# Variants of a minibinder against a SnoaL-like polyketide cyclase

Target, a SnoaL-like polyketide cyclase: MRNPVDLAYLFADIMNSHNAGHFVELFTEDYVNHNAFAEPGRAGLIKLMGHWFDTLSDTKVTVEDALTAGDRVVGRYTYRARHTGPFLGIPASGAEITIRSIDIWRFEDDKFVEHWDELNTLDAFQQLGAIPKQLGPRQASHPI

Starting binder: SYDYLYVFKFGNLVAIIVRGNVVPLLVKEEDGKIAVYASGFGLSPEDAEKAGLKLTFESLEEFAEKLEELLEELEELETKEEIFKAVLEFFKNN

The predicted pose of the binder on its target:
């Protein structure tokens, strides 16, 4: 039986390969992702990560922590990349971006079957210049 | 209130921030109409459309009216799950 924390390291290895098709090794086909904006299943994950690699070049994922309890694996990750394509509707800036996540997976038979995550999403948009660093009072520049 | 909800425009991006949660909308003109996509983590417009996360409005004014309704609803919600569910329902119902 594989040590469950190895699955968290395998996730990082696959991300660092920049080949989203390799996620078939780690995720079940009917994998459940509680991130509401991804297409369901493993196919949705592969599509999302393919777009990530196309728009965030030289992605490097570092495993900061990997923990296991029961049928859960937790990974704490730092993603560093260059913003070289249209990401989240933001035209390529050439800037380096750092994204941090805490991911919780449920696993069965050495594969991930369910996923929850939290990311520093607001900070990421601020790094890319799309959201001001200081939000302040309700924006007078409400666009519509 | 300003403590709970912000809206920023950056090019085609309309970013709604509700209690620290970012809801990114891509808003652009297509064929003389206004197309609006909910796009998380770089989902292409094509993929968002396949997922039922695209709306079309006859004008920016029509979109603005519907957006104001959504913002009023979001302002009352407290959790990430409630907020994202309301956004998904907005796309289903309009």
């Amino acid at each position: 039986m594989r040590n469950p924390v190895d699955l968290a390291y395998l996730f990082a290895d696959i991300m660092n390969s920049h080949n989203a098709g390799h996620f078939v090794e780690l995720f079940t086909e009917d994998y459940v992702n509680h991130n509401a904006f991804a297409e369901p299943g493993r196919a949705g994950l592969i599509k999302l990560m393919g777009h990530w690699f196309d728009t965030l070049s030289d992605t490097k994922v570092t495993v900061e922590d990997a923990l296991t309890a029961g049928d859960r694996v937790v990974g704490r990750y730092t993603y560093r990349a260059r913003h070289t394509g249209p990401f989240l509707g933001i035209p390529a800036s050439g800037a380096e971006i750092t994204i941090r996540s805490i991911d919780i997976w449920r696993f069965e038979d050495d594969k991930f079957v369910e996923h929850w995550d939290e990311l520093n999403t607001l900070d990421a948009f601020q790094q890319l210049g799309a959201i001001p660093k200081q939000l302040g009072p309700r924006q007078a520049s409400h666009p519509i | 209130s300003y403590d709970y909800l912000y809206v920023f425009k950056f090019g085609n991006l309309v970013a709604i921030i509700v209690r620290g949660n970012v809801v990114p909308l891509l808003v652009k003109e297509e064929d003389g109409k206004i197309a609006v996509y909910a796009s998380g983590f770089g989902l292409s417009p094509e993929d968002a459309e396949k997922a039922g996360l695209k709306l079309t409005f006859e004008s920016l004014e029509e979109f603005a009216e519907k957006l104001e309704e959504l913002l009023e609803e979001l302002e009352e919600l407290e959790t990430k799950e409630e907020i994202f569910k309301a956004v998904l329902e907005f796309f289903k119902n309009n």

All structures and binding outcomes were computed, and none was measured.

1. The first mutant combined F63V in binder helix 2 with K80N in helix 3. It was predicted to bind far worse than the reference (the best design so far, initially the starting binder). F63 had rested against target I144, while K80 had formed a salt bridge with target E118 and a hydrogen bond to the D117 backbone. Neutral asparagine could not supply that bridge, but no reliable pose emerged, and neither replacement was isolated.

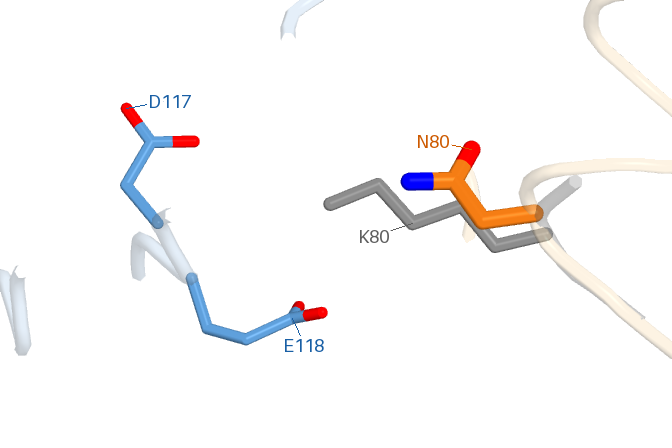
K80N overlaid on the reference pose near target D117 and E118, with the old side chain gray, the new one orange and target residues blue. Throughout, dashed lines are the polar contacts of just the one model drawn; the text goes by what most predictions agree on, which may be fewer bonds.

2. With D3E in the binder's N-terminal loop and L60K in helix 2, the modelled interface improved. Unlike D3, the longer E3 grazed target R138, perhaps aided by their opposite charges, while K60 gave up a faint contact with target I144. Binder I17 gained target L122, and binder F8 lost target Q139. These small shifts did not clearly explain the gain. The mutant became the reference.

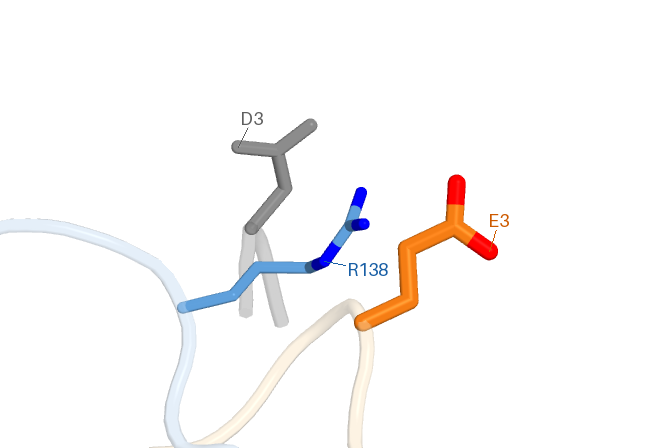
D3E near target R138, with the earlier binder overlaid on the new pose.

3. A15L in strand 2 and A38F in strand 4 were together predicted to be very harmful. The two alanines had contacted target I131 and F37, respectively. Larger side chains may have crowded these close fits, although the mutant could not be placed reliably enough to tell.

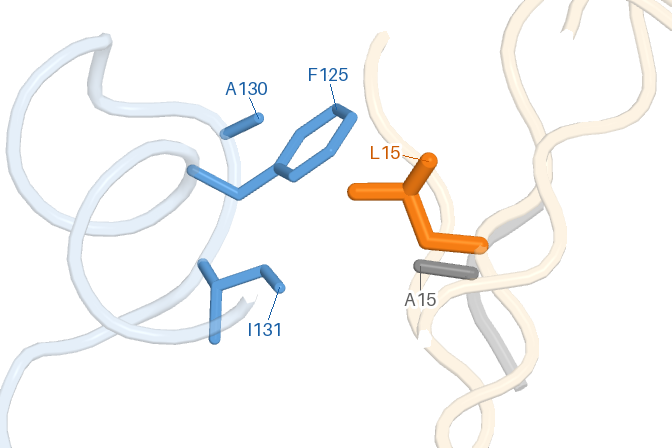
A15L beside target F125, A130 and I131.

4. Pairing F10W in strand 1 with the loop replacement F41L made the modelled interface deteriorate sharply. F10 had lain against target G129 and A130, and F41 among target W52, F87, L88, I99, L119 and T121. No dependable pose remained. Leucine may have underfilled that largely hydrophobic pocket, or tryptophan may have been too bulky at position 10.

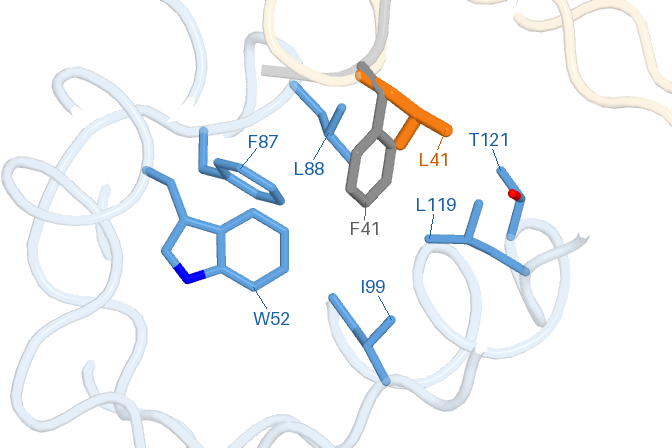
F41L on the reference pose, among target W52, F87, L88, I99, L119 and T121.

5. The mutant carrying N-terminal S1L and strand 2 L13I was predicted to bind far worse. S1 had only brushed target Q139 and A140, whereas L13 had nestled against target I90 and F125. Isoleucine is similarly hydrophobic but branches nearer the backbone, so shape may have mattered, though the mutant's pose was uncertain.

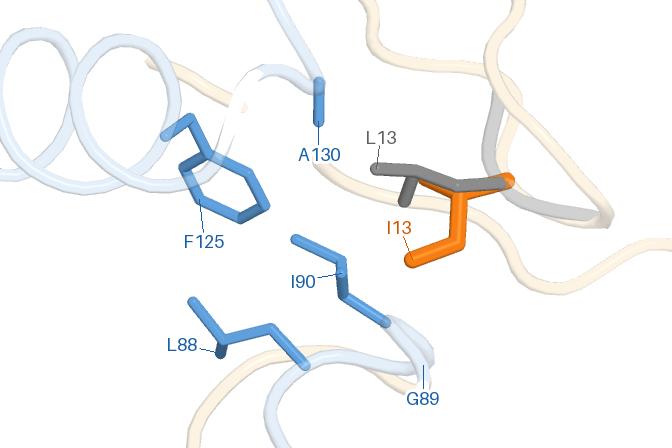
L13I on the reference pose, near target I90 and F125.

6. The modelled interface deteriorated greatly with V22T and P24V, both in strand 3. V22 had contacted target T121, L122, F125 and I131, and P24 had also met F125. The binder no longer had a well-defined placement, possibly because threonine brought a hydroxyl into a mostly nonpolar patch or because losing proline changed the backbone.

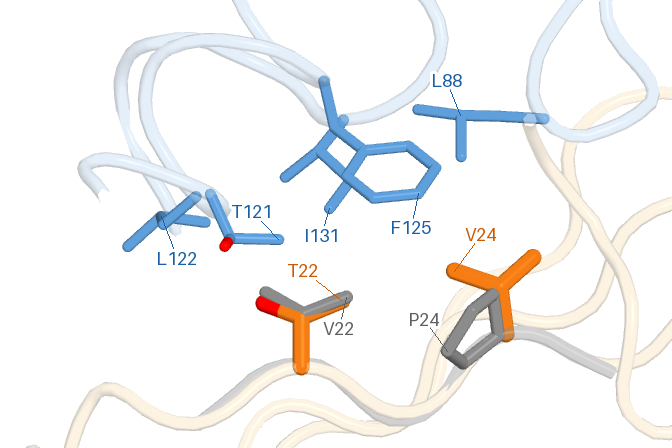
V22T and P24V on the reference pose, near target T121, L122, F125 and I131.

7. E3Y in the N-terminal loop, combined with F10V in strand 1, was predicted to be highly harmful. E3 had only skimmed target R138, while F10 had covered target G129 and A130. Valine was plausibly too short to cover them, but there was no trustworthy pose to confirm this.

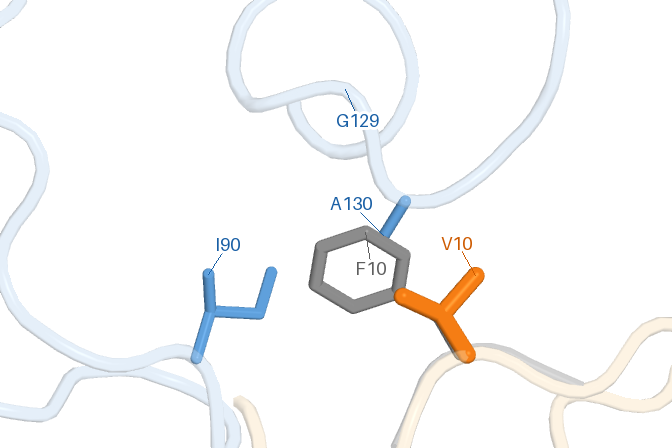
F10V on the reference pose, near target I90, G129 and A130.

8. F10V was next paired with K85E in helix 3, and this mutant was also predicted to bind far worse. Its placement was again unresolved. K85 had made no consistent target contact, so the shared loss of the F10 ring was the simplest explanation, although an effect of the charge reversal remained possible.

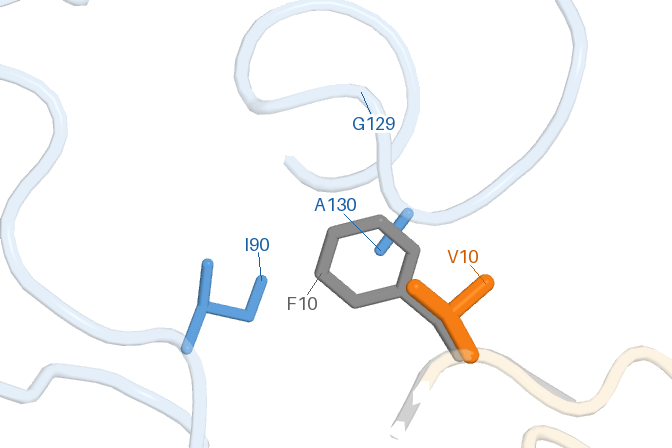
Target I90, G129 and A130 around F10V, overlaid on the reference pose.

9. I17V in strand 2 and L88K in helix 3 were jointly predicted to be helpful. V17 kept target L122 but released I131. Binder L88 had leaned on target F37, whereas K88 lay against target A36 and hydrogen-bonded to its backbone. That bond may have outweighed the loss of binder G42's backbone bond to target H51 and binder V87's contact with F37. Both replacements were carried forward.

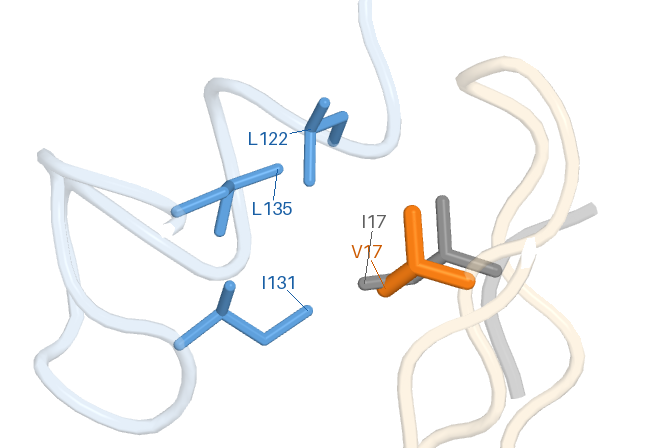
I17V near target L122, I131 and L135.

10. Adding the loop replacement S39L and K50A in helix 1 gave a mutant predicted to bind better. S39 had only grazed target F37, L88 and G89, while L39 settled against target L88, plausibly burying more hydrophobic surface. A50 lightly touched target E39, where K50 had lacked a steady partner. New contacts also joined binder S44 to target H51 and binder K88 to target F37. This mutant became the reference.

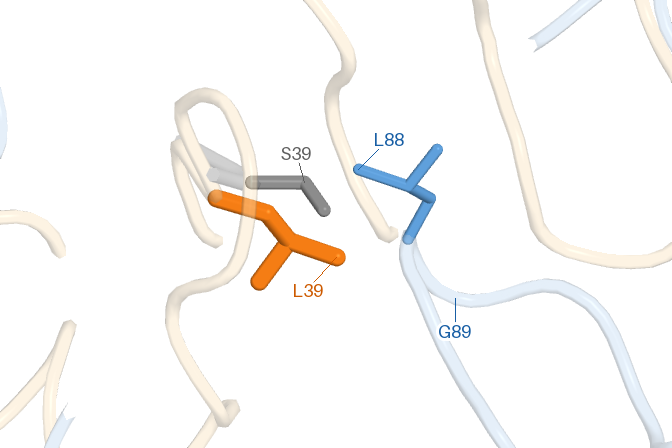
S39L beside target L88 and G89.

11. K9M in strand 1 with K88M in helix 3 was predicted to be very harmful. K9 had been marginally in contact with target I144, while K88 had engaged target A36 and F37. Methionine could not donate lysine's hydrogen bond to the A36 backbone. That offered a possible cause, though the complex was too uncertain to inspect.

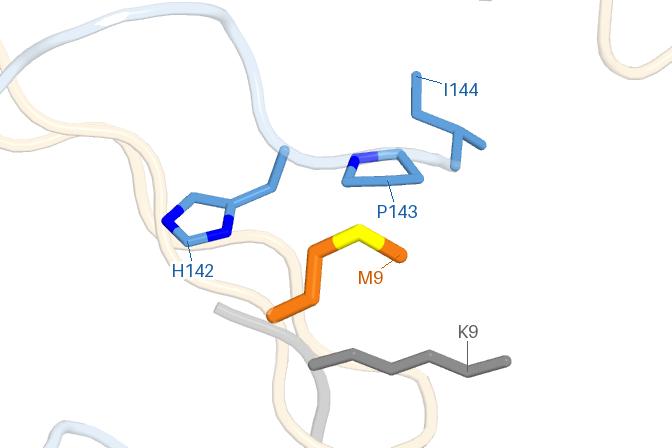
K9M near target H142, P143 and I144.

12. After F10Y in strand 1 and V22I in strand 3, the modelled interface deteriorated. Both residues kept their target partners: I90, G129 and A130 for Y10, and T121, L122, F125 and I131 for I22. Binder V17, however, lost target L122. The added bulk may have disturbed a snug fit, but the contacts explained little.

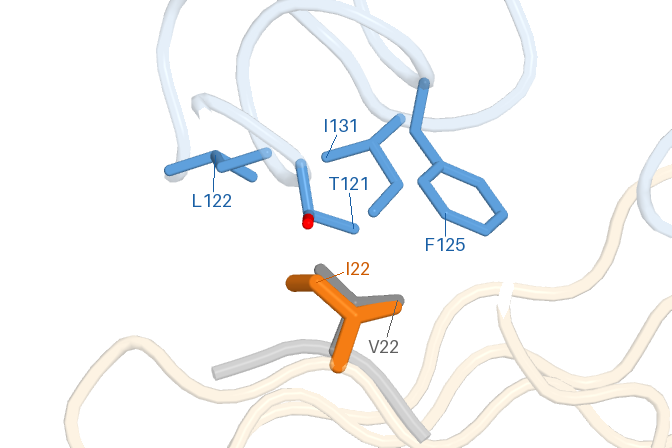
V22I among target T121, L122, F125 and I131.

13. A mutant joining F10Y to L13E in strand 2 was predicted to bind far worse. E13 only skimmed target L88, I90 and F125, Y10 lost target I90, and binder K88 lost target F37. The decline exceeded that of mutant 12, which shared F10Y, suggesting that a carboxylate suited this hydrophobic patch poorly.

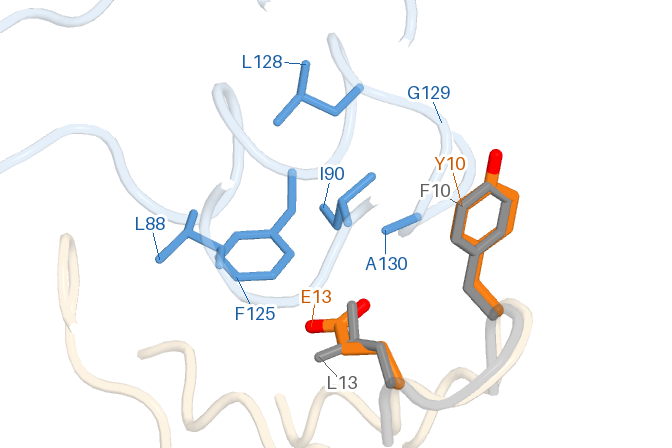
F10Y and L13E near target I90, F125, G129 and A130.

14. The combination of Y6T in strand 1 and L71F in helix 2 was predicted to be harmful. Y6 had contacted target L135 and R138 and hydrogen-bonded to the G136 backbone, whereas the shorter T6 merely brushed target A140 and S141. F71 met target P143 more firmly than L71 had, apparently without compensating. Binder V17 and L53 also lost target L122 and F37, respectively.

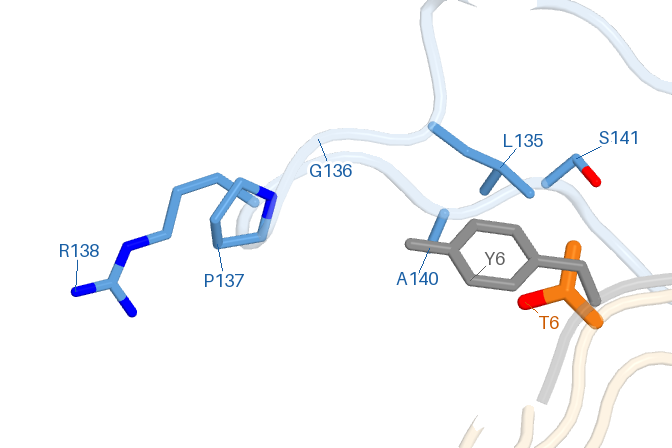
Y6T near target L135, G136, R138, A140 and S141.

15. The modelled interface deteriorated severely with V7D and F10L, both in strand 1. V7 had rested on target P143, which the charged D7 only grazed. L10 retained target A130 but not I90 or G129, and binder F41 lost target F87, I99 and L119. Despite some new contacts elsewhere, the hydrophobic center appeared less well seated.

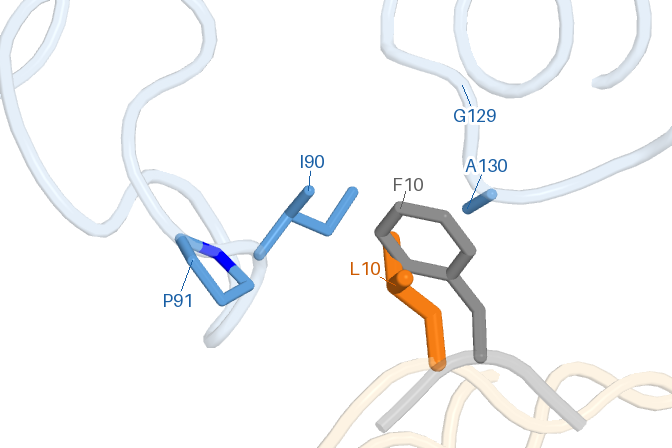
F10L near target I90, P91, G129 and A130.

16. L13Y in strand 2 and the loop replacement L39A produced a mutant predicted to bind far worse. Y13 left target I90 and F125 for L88 and G89, hydrogen-bonding to their backbones, while A39 lost its hold on target L88. Binder S44 and L53 also lost their target contacts. The new bonds apparently did not repay the lost hydrophobic packing.

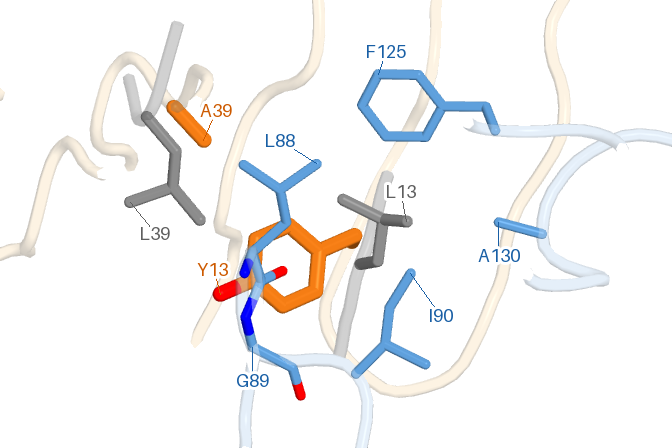
L13Y and L39A near target L88, G89, I90 and F125.

17. Together, F8Q in strand 1 and L13R in strand 2 were predicted to be severely harmful. F8 had lain against target I131, P132 and L135, and L13 against target I90 and F125. No credible pose was obtained, probably because polar and charged side chains matched these nonpolar surfaces badly.

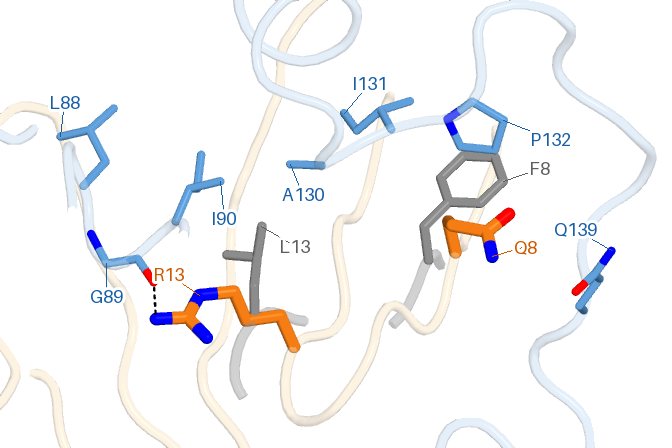
F8Q and L13R near target I90, I131 and P132.

18. With L13F in strand 2 and L71R in helix 2, the modelled interface deteriorated greatly. F13 kept target I90 and F125 and added A130, while R71 gave up a faint contact with target P143. Binder F10 lost target G129, and binder F41 exchanged target I99 and T121 for L48. The larger ring may have displaced its neighbors.

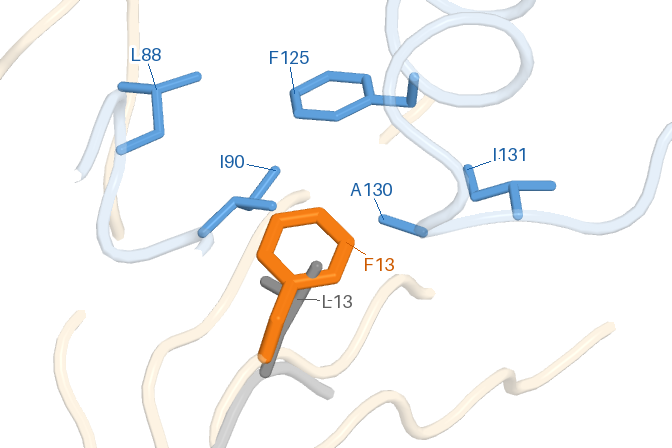
L13F among target L88, I90, F125, A130 and I131.

Mutant 10 was the best design overall and was predicted to bind far better than the starting binder. It carried D3E, I17V, S39L, K50A, L60K and L88K.

Final binder: SYEYLYVFKFGNLVAIVVRGNVVPLLVKEEDGKIAVYALGFGLSPEDAEAAGLKLTFESKEEFAEKLEELLEELEELETKEEIFKAVKEFFKNN

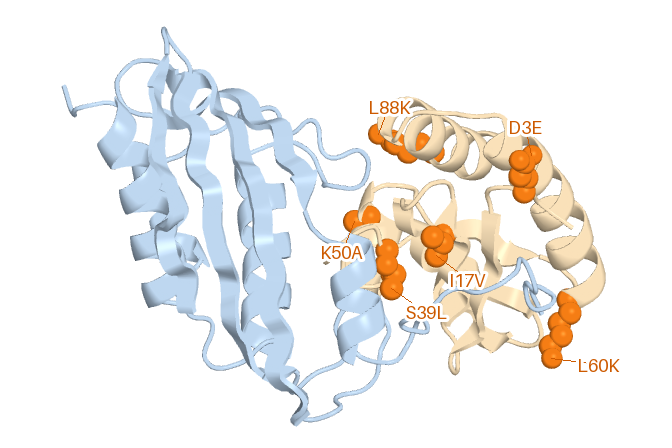
The final complex, with the target pale blue, the binder pale orange and side chains that differ from the start as orange spheres.

The predictions favored a closely fitted hydrophobic center, although paired replacements left individual preferences as inferences. Binder F41 filled the pocket around target F87, I99 and L119, and binder F8 and F10 laid aromatic rings along target G129 to L135. Leucine suited binder position 13 against target I90 and F125, and position 39 against target L88. Compact nonpolar residues at binder positions 15, 17, 22 and 24 fitted the surface formed by target L122, F125 and I131.

Around this center, the predictions favored long hydrogen-bond donors on the binder: Y6 for target G136, K80 for target D117 and E118, and K88 for target A36. They disfavored polar or charged residues on the hydrophobic patches, extra bulk at close fits, and changes of shape at binder F10 or L13, where every mutant ranked below its reference even when the new side chain was hydrophobic.